Side-chain preferences of a minibinder against a Desulfonatronum GTD-binding domain-containing protein

The starting design was a 92-residue minibinder that laid a four-stranded sheet across a largely helical surface of its target, a GTD-binding domain-containing protein from Desulfonatronum. All structures and binding outcomes described here were computed predictions, not measurements.

Target sequence: MNHQEQENAESRSESEAIAALEVEIQEFAAQKQACAARVKELMFSEDTAAGIVHAKEIFMLQQDKLRLQVEMDCRRNKINRIRKFGLANELQNSPPQPDHP

Starting design: GGGIKVLRLEIEFKDEFGNKISIYAALEYDPKKGKIEELMILAYSENMPDFKIYIPEDFEKEFKEAIEKNNFPKEVKEKLEKILEEFKKFIQ

This is the structural model for those sequences.
């Protein structure tokens, strides 16, 4: 395998890995937006004078929004490491992704 | 009539190191009973765990103890203490 073909294959593979991570980020962002929209619906439907509140469900959705932000941040950090240190280094030294509570 | 009172606070800031910190706080208070029905606080940063409080009868004591137990950074403690003061004003 010549030098130029190997460099092109590595650059293409890095580009594909980054693109896949960007797709995951967009999917998480869409889920986060759906949570935010549901929170607005729940708040709009509240009637505190009648004792109709959705505080627990809203709190669970706020937890989901933050969990989704963690997932997005993890992927952004991985993209940054790939761009700075290359894909091969990331596959060897990638830190474990955090679990959610 | 007087129903349930609800206060919600959502705070986003950067600490001195540039870390984004998000705090969501919600208080549900029943003025007829003089009782906090729910108090929920969630704080997030990459370097900080989730933080929740349920509230017994002495919420100020429990709130302050929870802040100290979790060993939060100074900036987070300051925001949580301001939230406590807002909650105290809201239920008076």
């Amino acid at each position: 395998m010549n030098h130029q073909e190997q460099e092109n294959a590595e650059s293409r593979s890095e580009s594909e890995a980054i693109a896949a991570l960007e797709v995951e980020i967009q999917e998480f962002a869409a889920q986060k937006q759906a949570c935010a929209a549901r929170v607005k619906e729940l708040m709009f439907s509240e009637d505190t004078a009648a004792g109709i509140v959705h505080a627990k469900e809203i709190f669970m959705l706020q937890q989901d929004k933050l969990r989704l932000q963690v997932e997005m941040d993890c992927r952004r950090n991985k993209i940054n490491r790939i761009r700075k240190f290359g894909l091969a280094n990331e596959l060897q030294n990638s830190p474990p992704q955090p679990d959610h509570p | 009539g007087g129903g349930i009172k609800v206060l919600r606070l959502e705070i986003e800031f950067k600490d001195e190191f540039g870390n984004k910190i998000s705090i969501y706080a919600a208080l549900e208070y029943d003025p007829k009973k003089g009782k906090i029905e729910e108090l929920m606080i969630l704080a997030y940063s990459e370097n900080m765990p989730d933080f929740k409080i349920y509230i017994p009868e002495d919420f100020e004591k429990e709130f302050k103890e929870a802040i100290e137990k979790n060993n939060f950074p100074k900036e987070v403690k300051e925001k949580l203490e301001k939230i406590l003061e807002e909650f105290k004003k809201f239920i008076q």

At the centre, binder Y24, M40, L42 and K52 gathered around target F59, while binder Y44 covered target L66 and V70. At one end, binder I4 formed a backbone hydrogen bond with target T48, and binder R8 formed a salt bridge with target E46. At the other, the binder's own E46 hydrogen-bonded to target N77.

The first mutant, K20R in strand 2, was predicted to be strongly beneficial and became the running best. The lysine had held no steady contact, whereas the arginine lay against target Q69 and formed a salt bridge with target D73, despite the nearby positive charge of target R76. Its broad guanidinium group probably reached the carboxylate more readily. Binder Y44 also gave up its hydrogen bond to D73 and gained packing against target Q63 and R67.

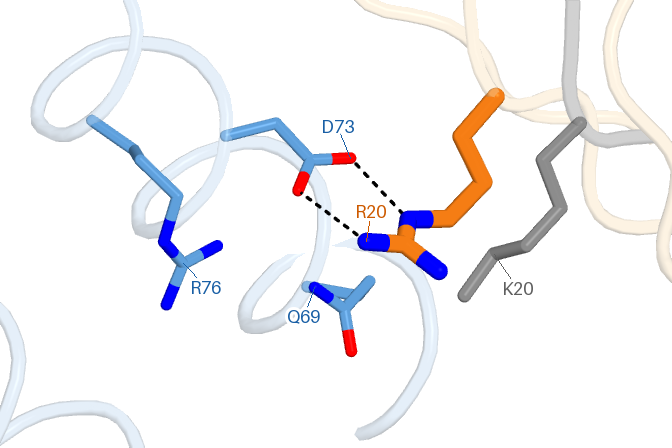
K20R beside target Q69, D73 and R76, with the old side chain gray, the new one orange and target residues blue. These views use one predicted model apiece and draw its polar contacts as dashes; a bond that most other predictions lack is treated as absent in the text.

Y54E, in strand 4, was far inferior by the score. Neither residue steadily touched the target, yet packing was lost at binder R20, L42 and Y44. The tyrosine may have supported the binder's fold, but the contacts did not establish a cause.

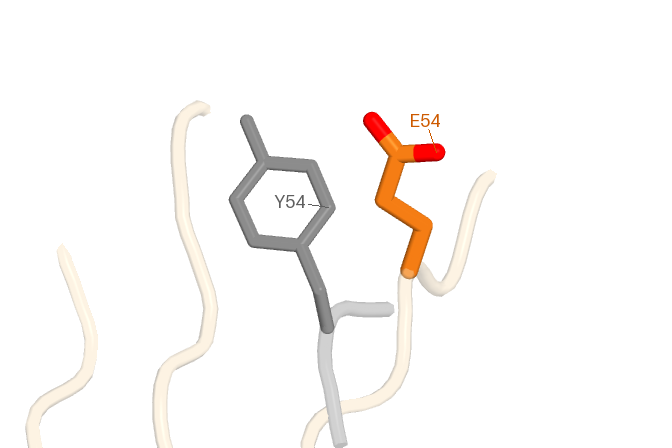
Y54E, with the old binder laid onto the new pose and no target residue close enough to draw.

The loop substitution D50P was superior by the score and was carried forward. Neither side chain engaged the target, and binder M40 lost its contact with target A55, so the interface did not explain the gain. Proline may have stiffened the loop in a useful shape.

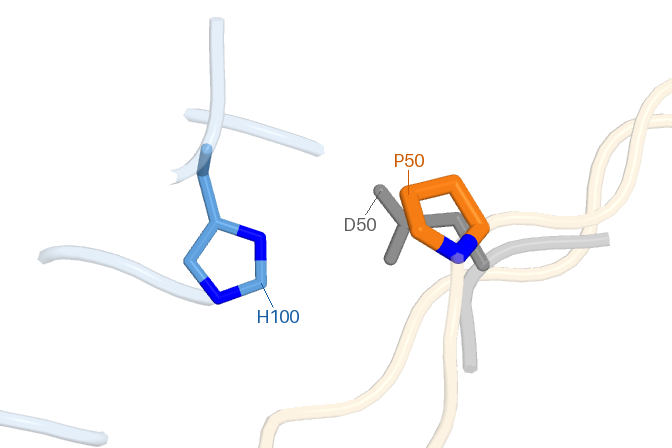
D50P, shown with target H100.

R8V, in strand 1, was predicted to be strongly deleterious. The arginine had paired with target E46, and the mutant could not be placed on the target with confidence. Valine, short and uncharged, presumably offered no replacement for that salt bridge.

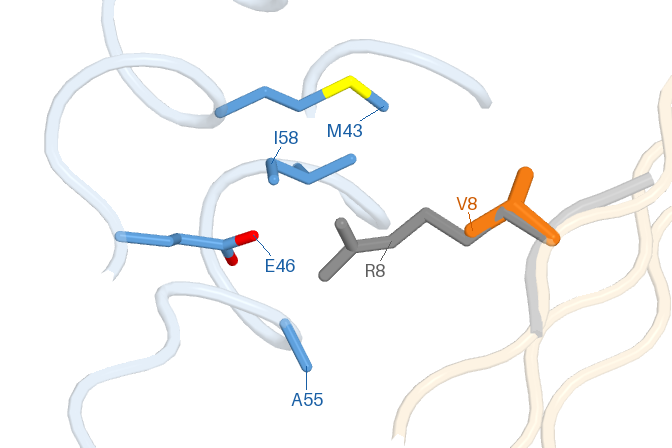
R8V laid onto the earlier pose, with target M43, E46, A55 and I58.

Combining E12L in strand 1 with S22A in strand 2 gave a mutant far inferior by the score. Binder E12 had only grazed target Q69, and binder S22 had rested on target L66. With both polar groups removed, no reliable arrangement emerged, and neither substitution could be blamed alone.

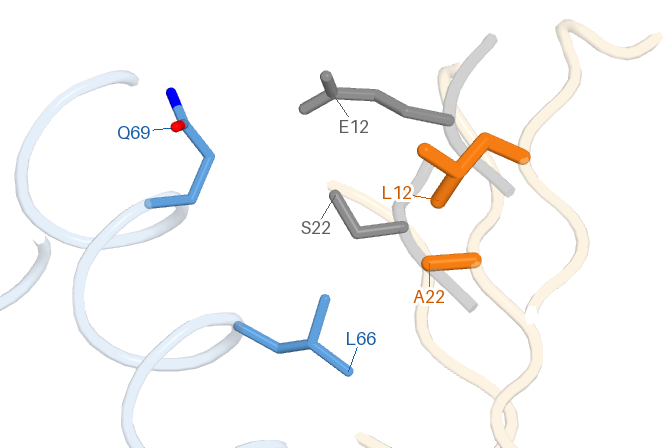
E12L and S22A, shown with target L66 and Q69.

In strand 3, L42F was predicted to be highly deleterious. The leucine had packed against target F59, Q62 and Q63; the phenylalanine exchanged Q62 for L66. Despite some gains elsewhere, binder E10 lost its salt bridge with target K65, and binder R20 its packing on target D73. The ring may have disturbed the seating of the sheet.

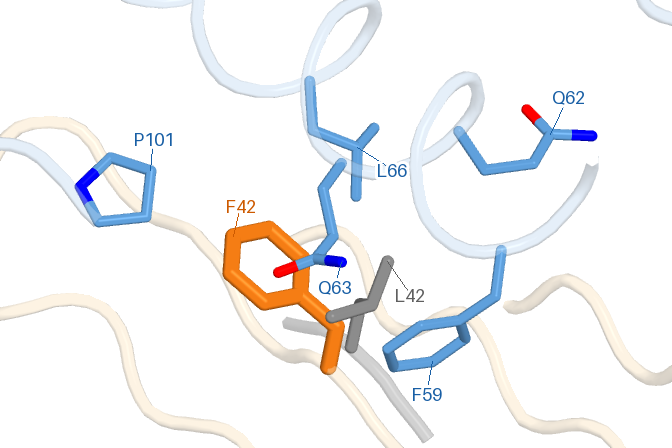
L42F among target F59, Q62, Q63 and L66.

L42P, at the same position, was far inferior by the score. The binder shifted, and the proline touched only target L66, while binder E10, R20 and S22 all lost contacts. Proline lacks the backbone amide hydrogen used in strand pairing, so it plausibly distorted the sheet.

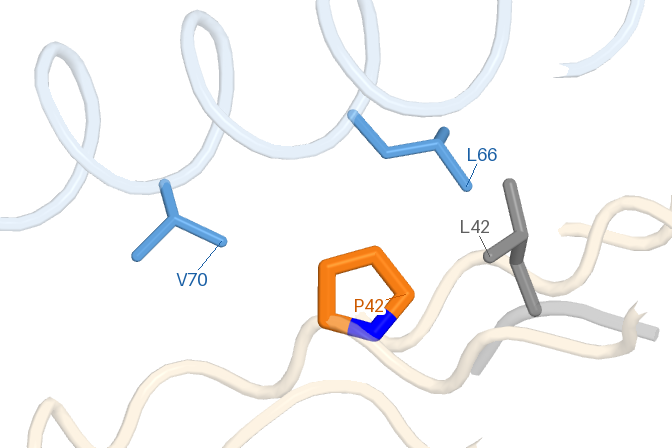
L42P near target L66 and V70, with the old binder laid onto the new pose.

R8K was predicted to be strongly deleterious. Although lysine preserved the positive charge that had paired with target E46, the complex had no dependable geometry. Charge alone therefore seemed insufficient, and arginine's reach or forked hydrogen-bonding group probably mattered.

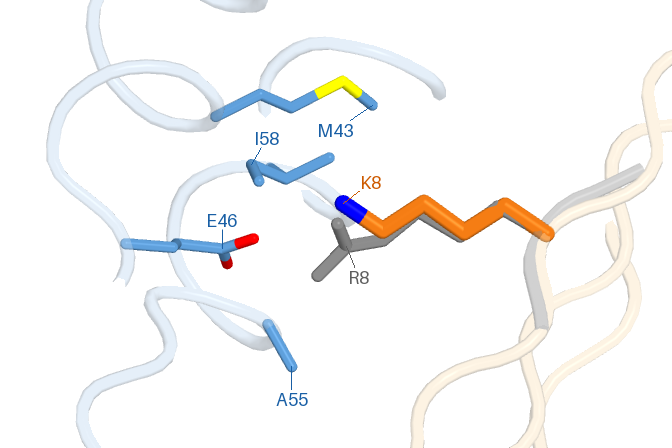
R8K laid onto the earlier pose, with target M43, E46, A55 and I58.

S22A together with L42I was far inferior to the running best by the score. The alanine still met target L66, and the isoleucine kept target F59 and Q63 but lost Q62. New contacts appeared elsewhere, including a salt bridge from binder E38 to target K56. These changes did not account for so large a drop, nor show which substitution caused it.

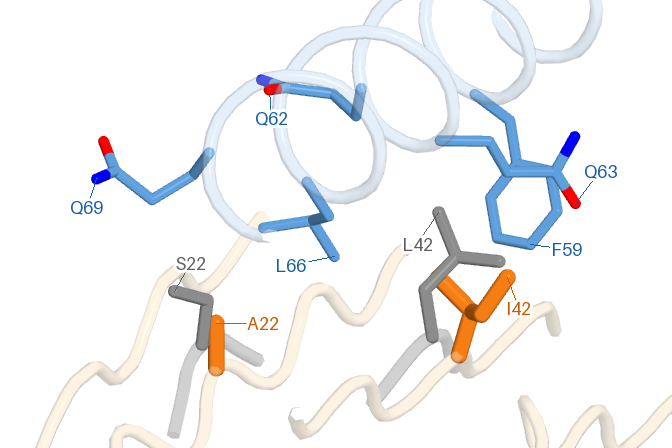
S22A and L42I, shown with target F59, Q62, Q63, L66 and Q69.

For R8L, the predicted effect was strongly deleterious. Leucine offered more hydrophobic surface than valine but likewise could not pair with target E46, and the binder's placement became uncertain.

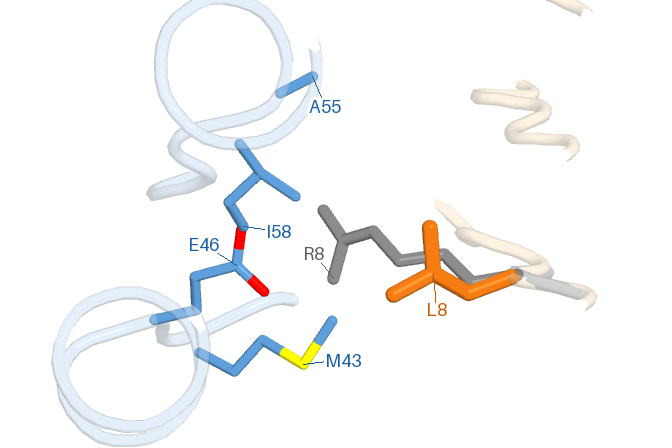
R8L laid onto the earlier pose, with target M43, E46, A55 and I58.

R8Y was far inferior by the score. Again no trustworthy complex was obtained, suggesting that a large ring bearing a neutral hydroxyl could not stand in for the salt bridge to target E46.

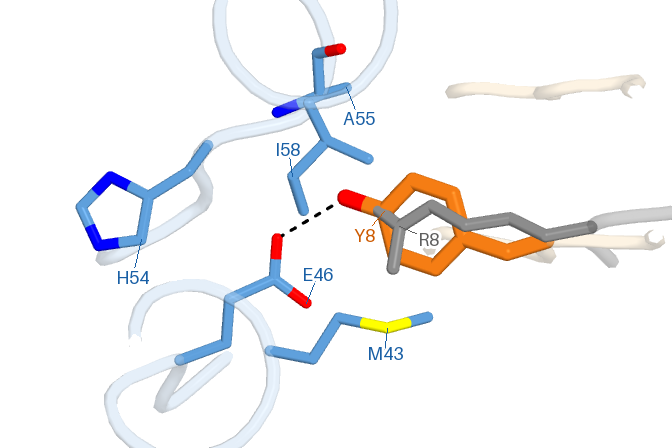
R8Y, shown with target M43, E46, H54, A55 and I58.

L42A combined with the binder loop substitution E46P was predicted to be roughly neutral and was not retained. The alanine kept only target F59, while binder K52 picked up target Q63. The proline met target V70, replacing the glutamate's contacts with target C74 and N77. Binder E10 lost its salt bridge here too, so that loss alone was unlikely to explain L42F and L42P. Either alanine was tolerated at position 42, or the proline offset its cost.

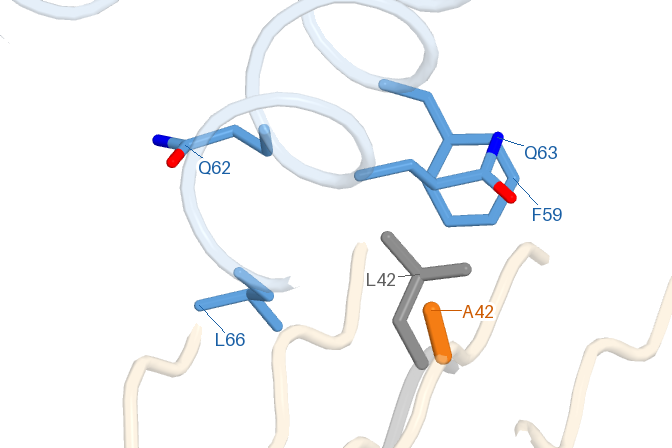
L42A among target F59, Q62, Q63 and L66.

The paired charge reversals R8D and E10R in strand 1 were predicted to be severely deleterious. Previously, binder R8 had engaged target E46, and binder E10 target Q62 and K65. The mutant adopted a different pose, in which its D8 paired with target R81 and its R10 with target E71, close to the like charge of target R75. The original charge pattern probably helped set the binder's register along the target.

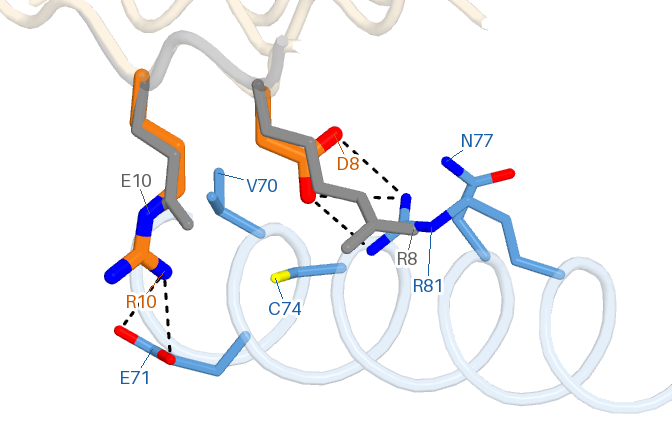
R8D and E10R near target E71, C74, N77 and R81, with the old binder laid onto the new pose.

G3E and E46P, both in binder loops, were together predicted to be beneficial and entered the running best. The glycine had only brushed target T48 and A49, whereas the new glutamate packed against A49, and neighbouring binder I4 gained target G51. The proline rested on target D73 in place of the earlier contacts with C74 and N77. A closer fit at the target's loop, or removal of a negative charge near D73, may have helped, but neither substitution was tested alone.

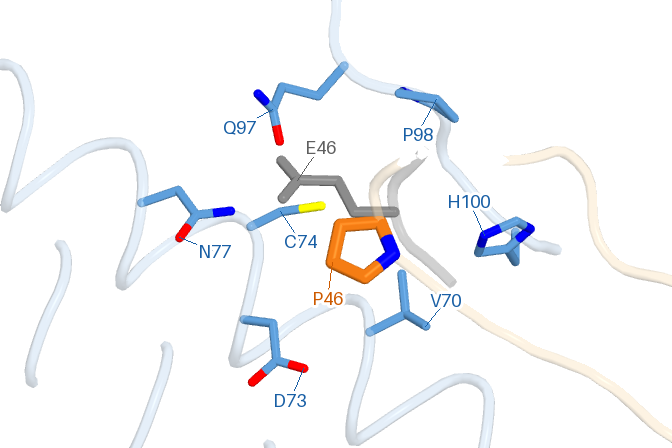
Binder E46P, shown with target V70, D73, C74 and N77.

R8Y, repeated on this new background, was far inferior by the score. This time the tyrosine had a defined place, touching target M43, A55 and I58 and hydrogen-bonding to target E46. However, the salt bridge was gone, as was the hydrogen bond from binder E10 to target Q62. Broader packing apparently did not compensate.

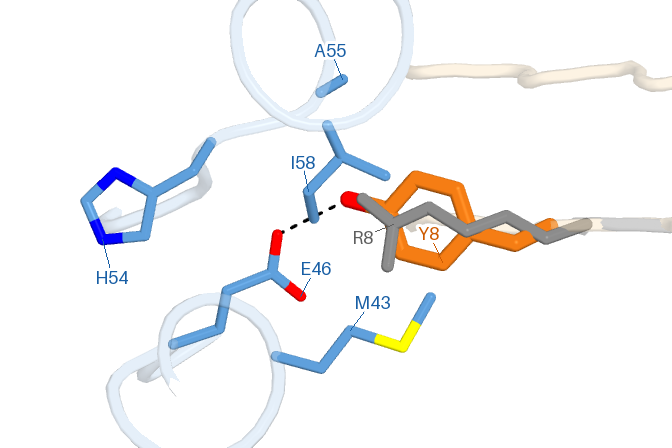
R8Y among target M43, E46, H54, A55 and I58.

Y44K, in strand 3, was predicted to be deleterious. The tyrosine had covered target L66, R67 and V70; the lysine kept the first two but traded V70 for Q63. A flexible, charged chain probably suited this partly hydrophobic patch, beside a target arginine, less well than an aromatic ring.

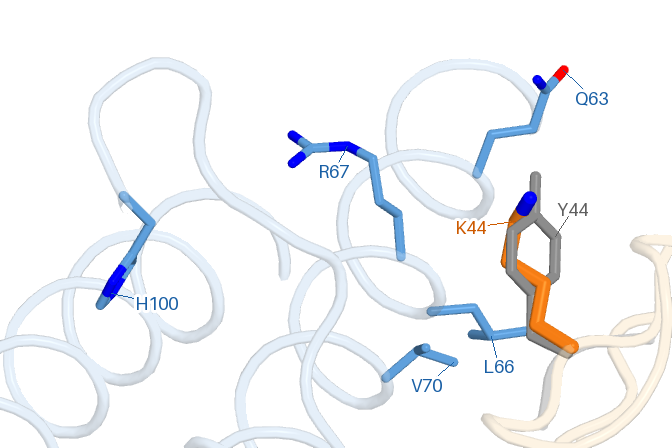
Y44K, shown with target Q63, L66, R67 and V70.

The best design overall carried G3E, K20R, E46P and D50P. It was far superior to the starting design by the score, and its interface was predicted with confidence.

Final design: GGEIKVLRLEIEFKDEFGNRISIYAALEYDPKKGKIEELMILAYSPNMPPFKIYIPEDFEKEFKEAIEKNNFPKEVKEKLEKILEEFKKFIQ

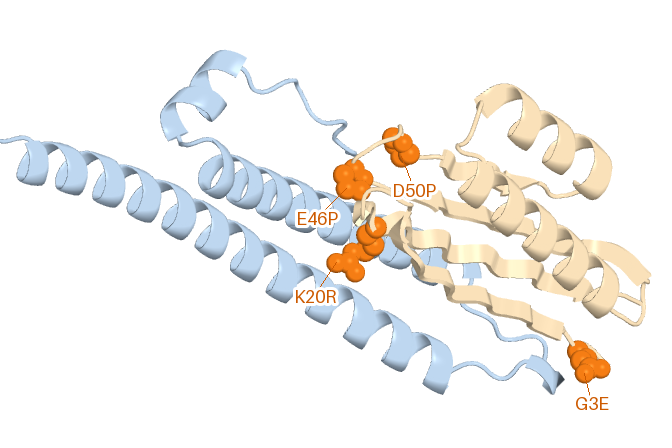
The final complex, with the target pale blue, the binder pale orange and side chains that differ from the start as orange spheres.

The predictions favored a hydrophobic centre flanked by arginines: binder R8 facing target E46, and binder R20 facing target D73. Lysine was much poorer at both positions. Between them, binder Y24, M40 and L42 covered target F59, aromatic Y44 covered target L66 and V70, and acidic E10 met target Q62 and K65. At the edges, the favored design had backbone hydrogen bonds from binder G2 and I4 to the target's loop, proline at position 50, and glutamate at 3 together with proline at 46. The predictions disfavored every tested replacement of binder R8, phenylalanine or proline at 42, lysine at 44, both combinations containing S22A, and glutamate at 54, even though that position made no steady contact with the target.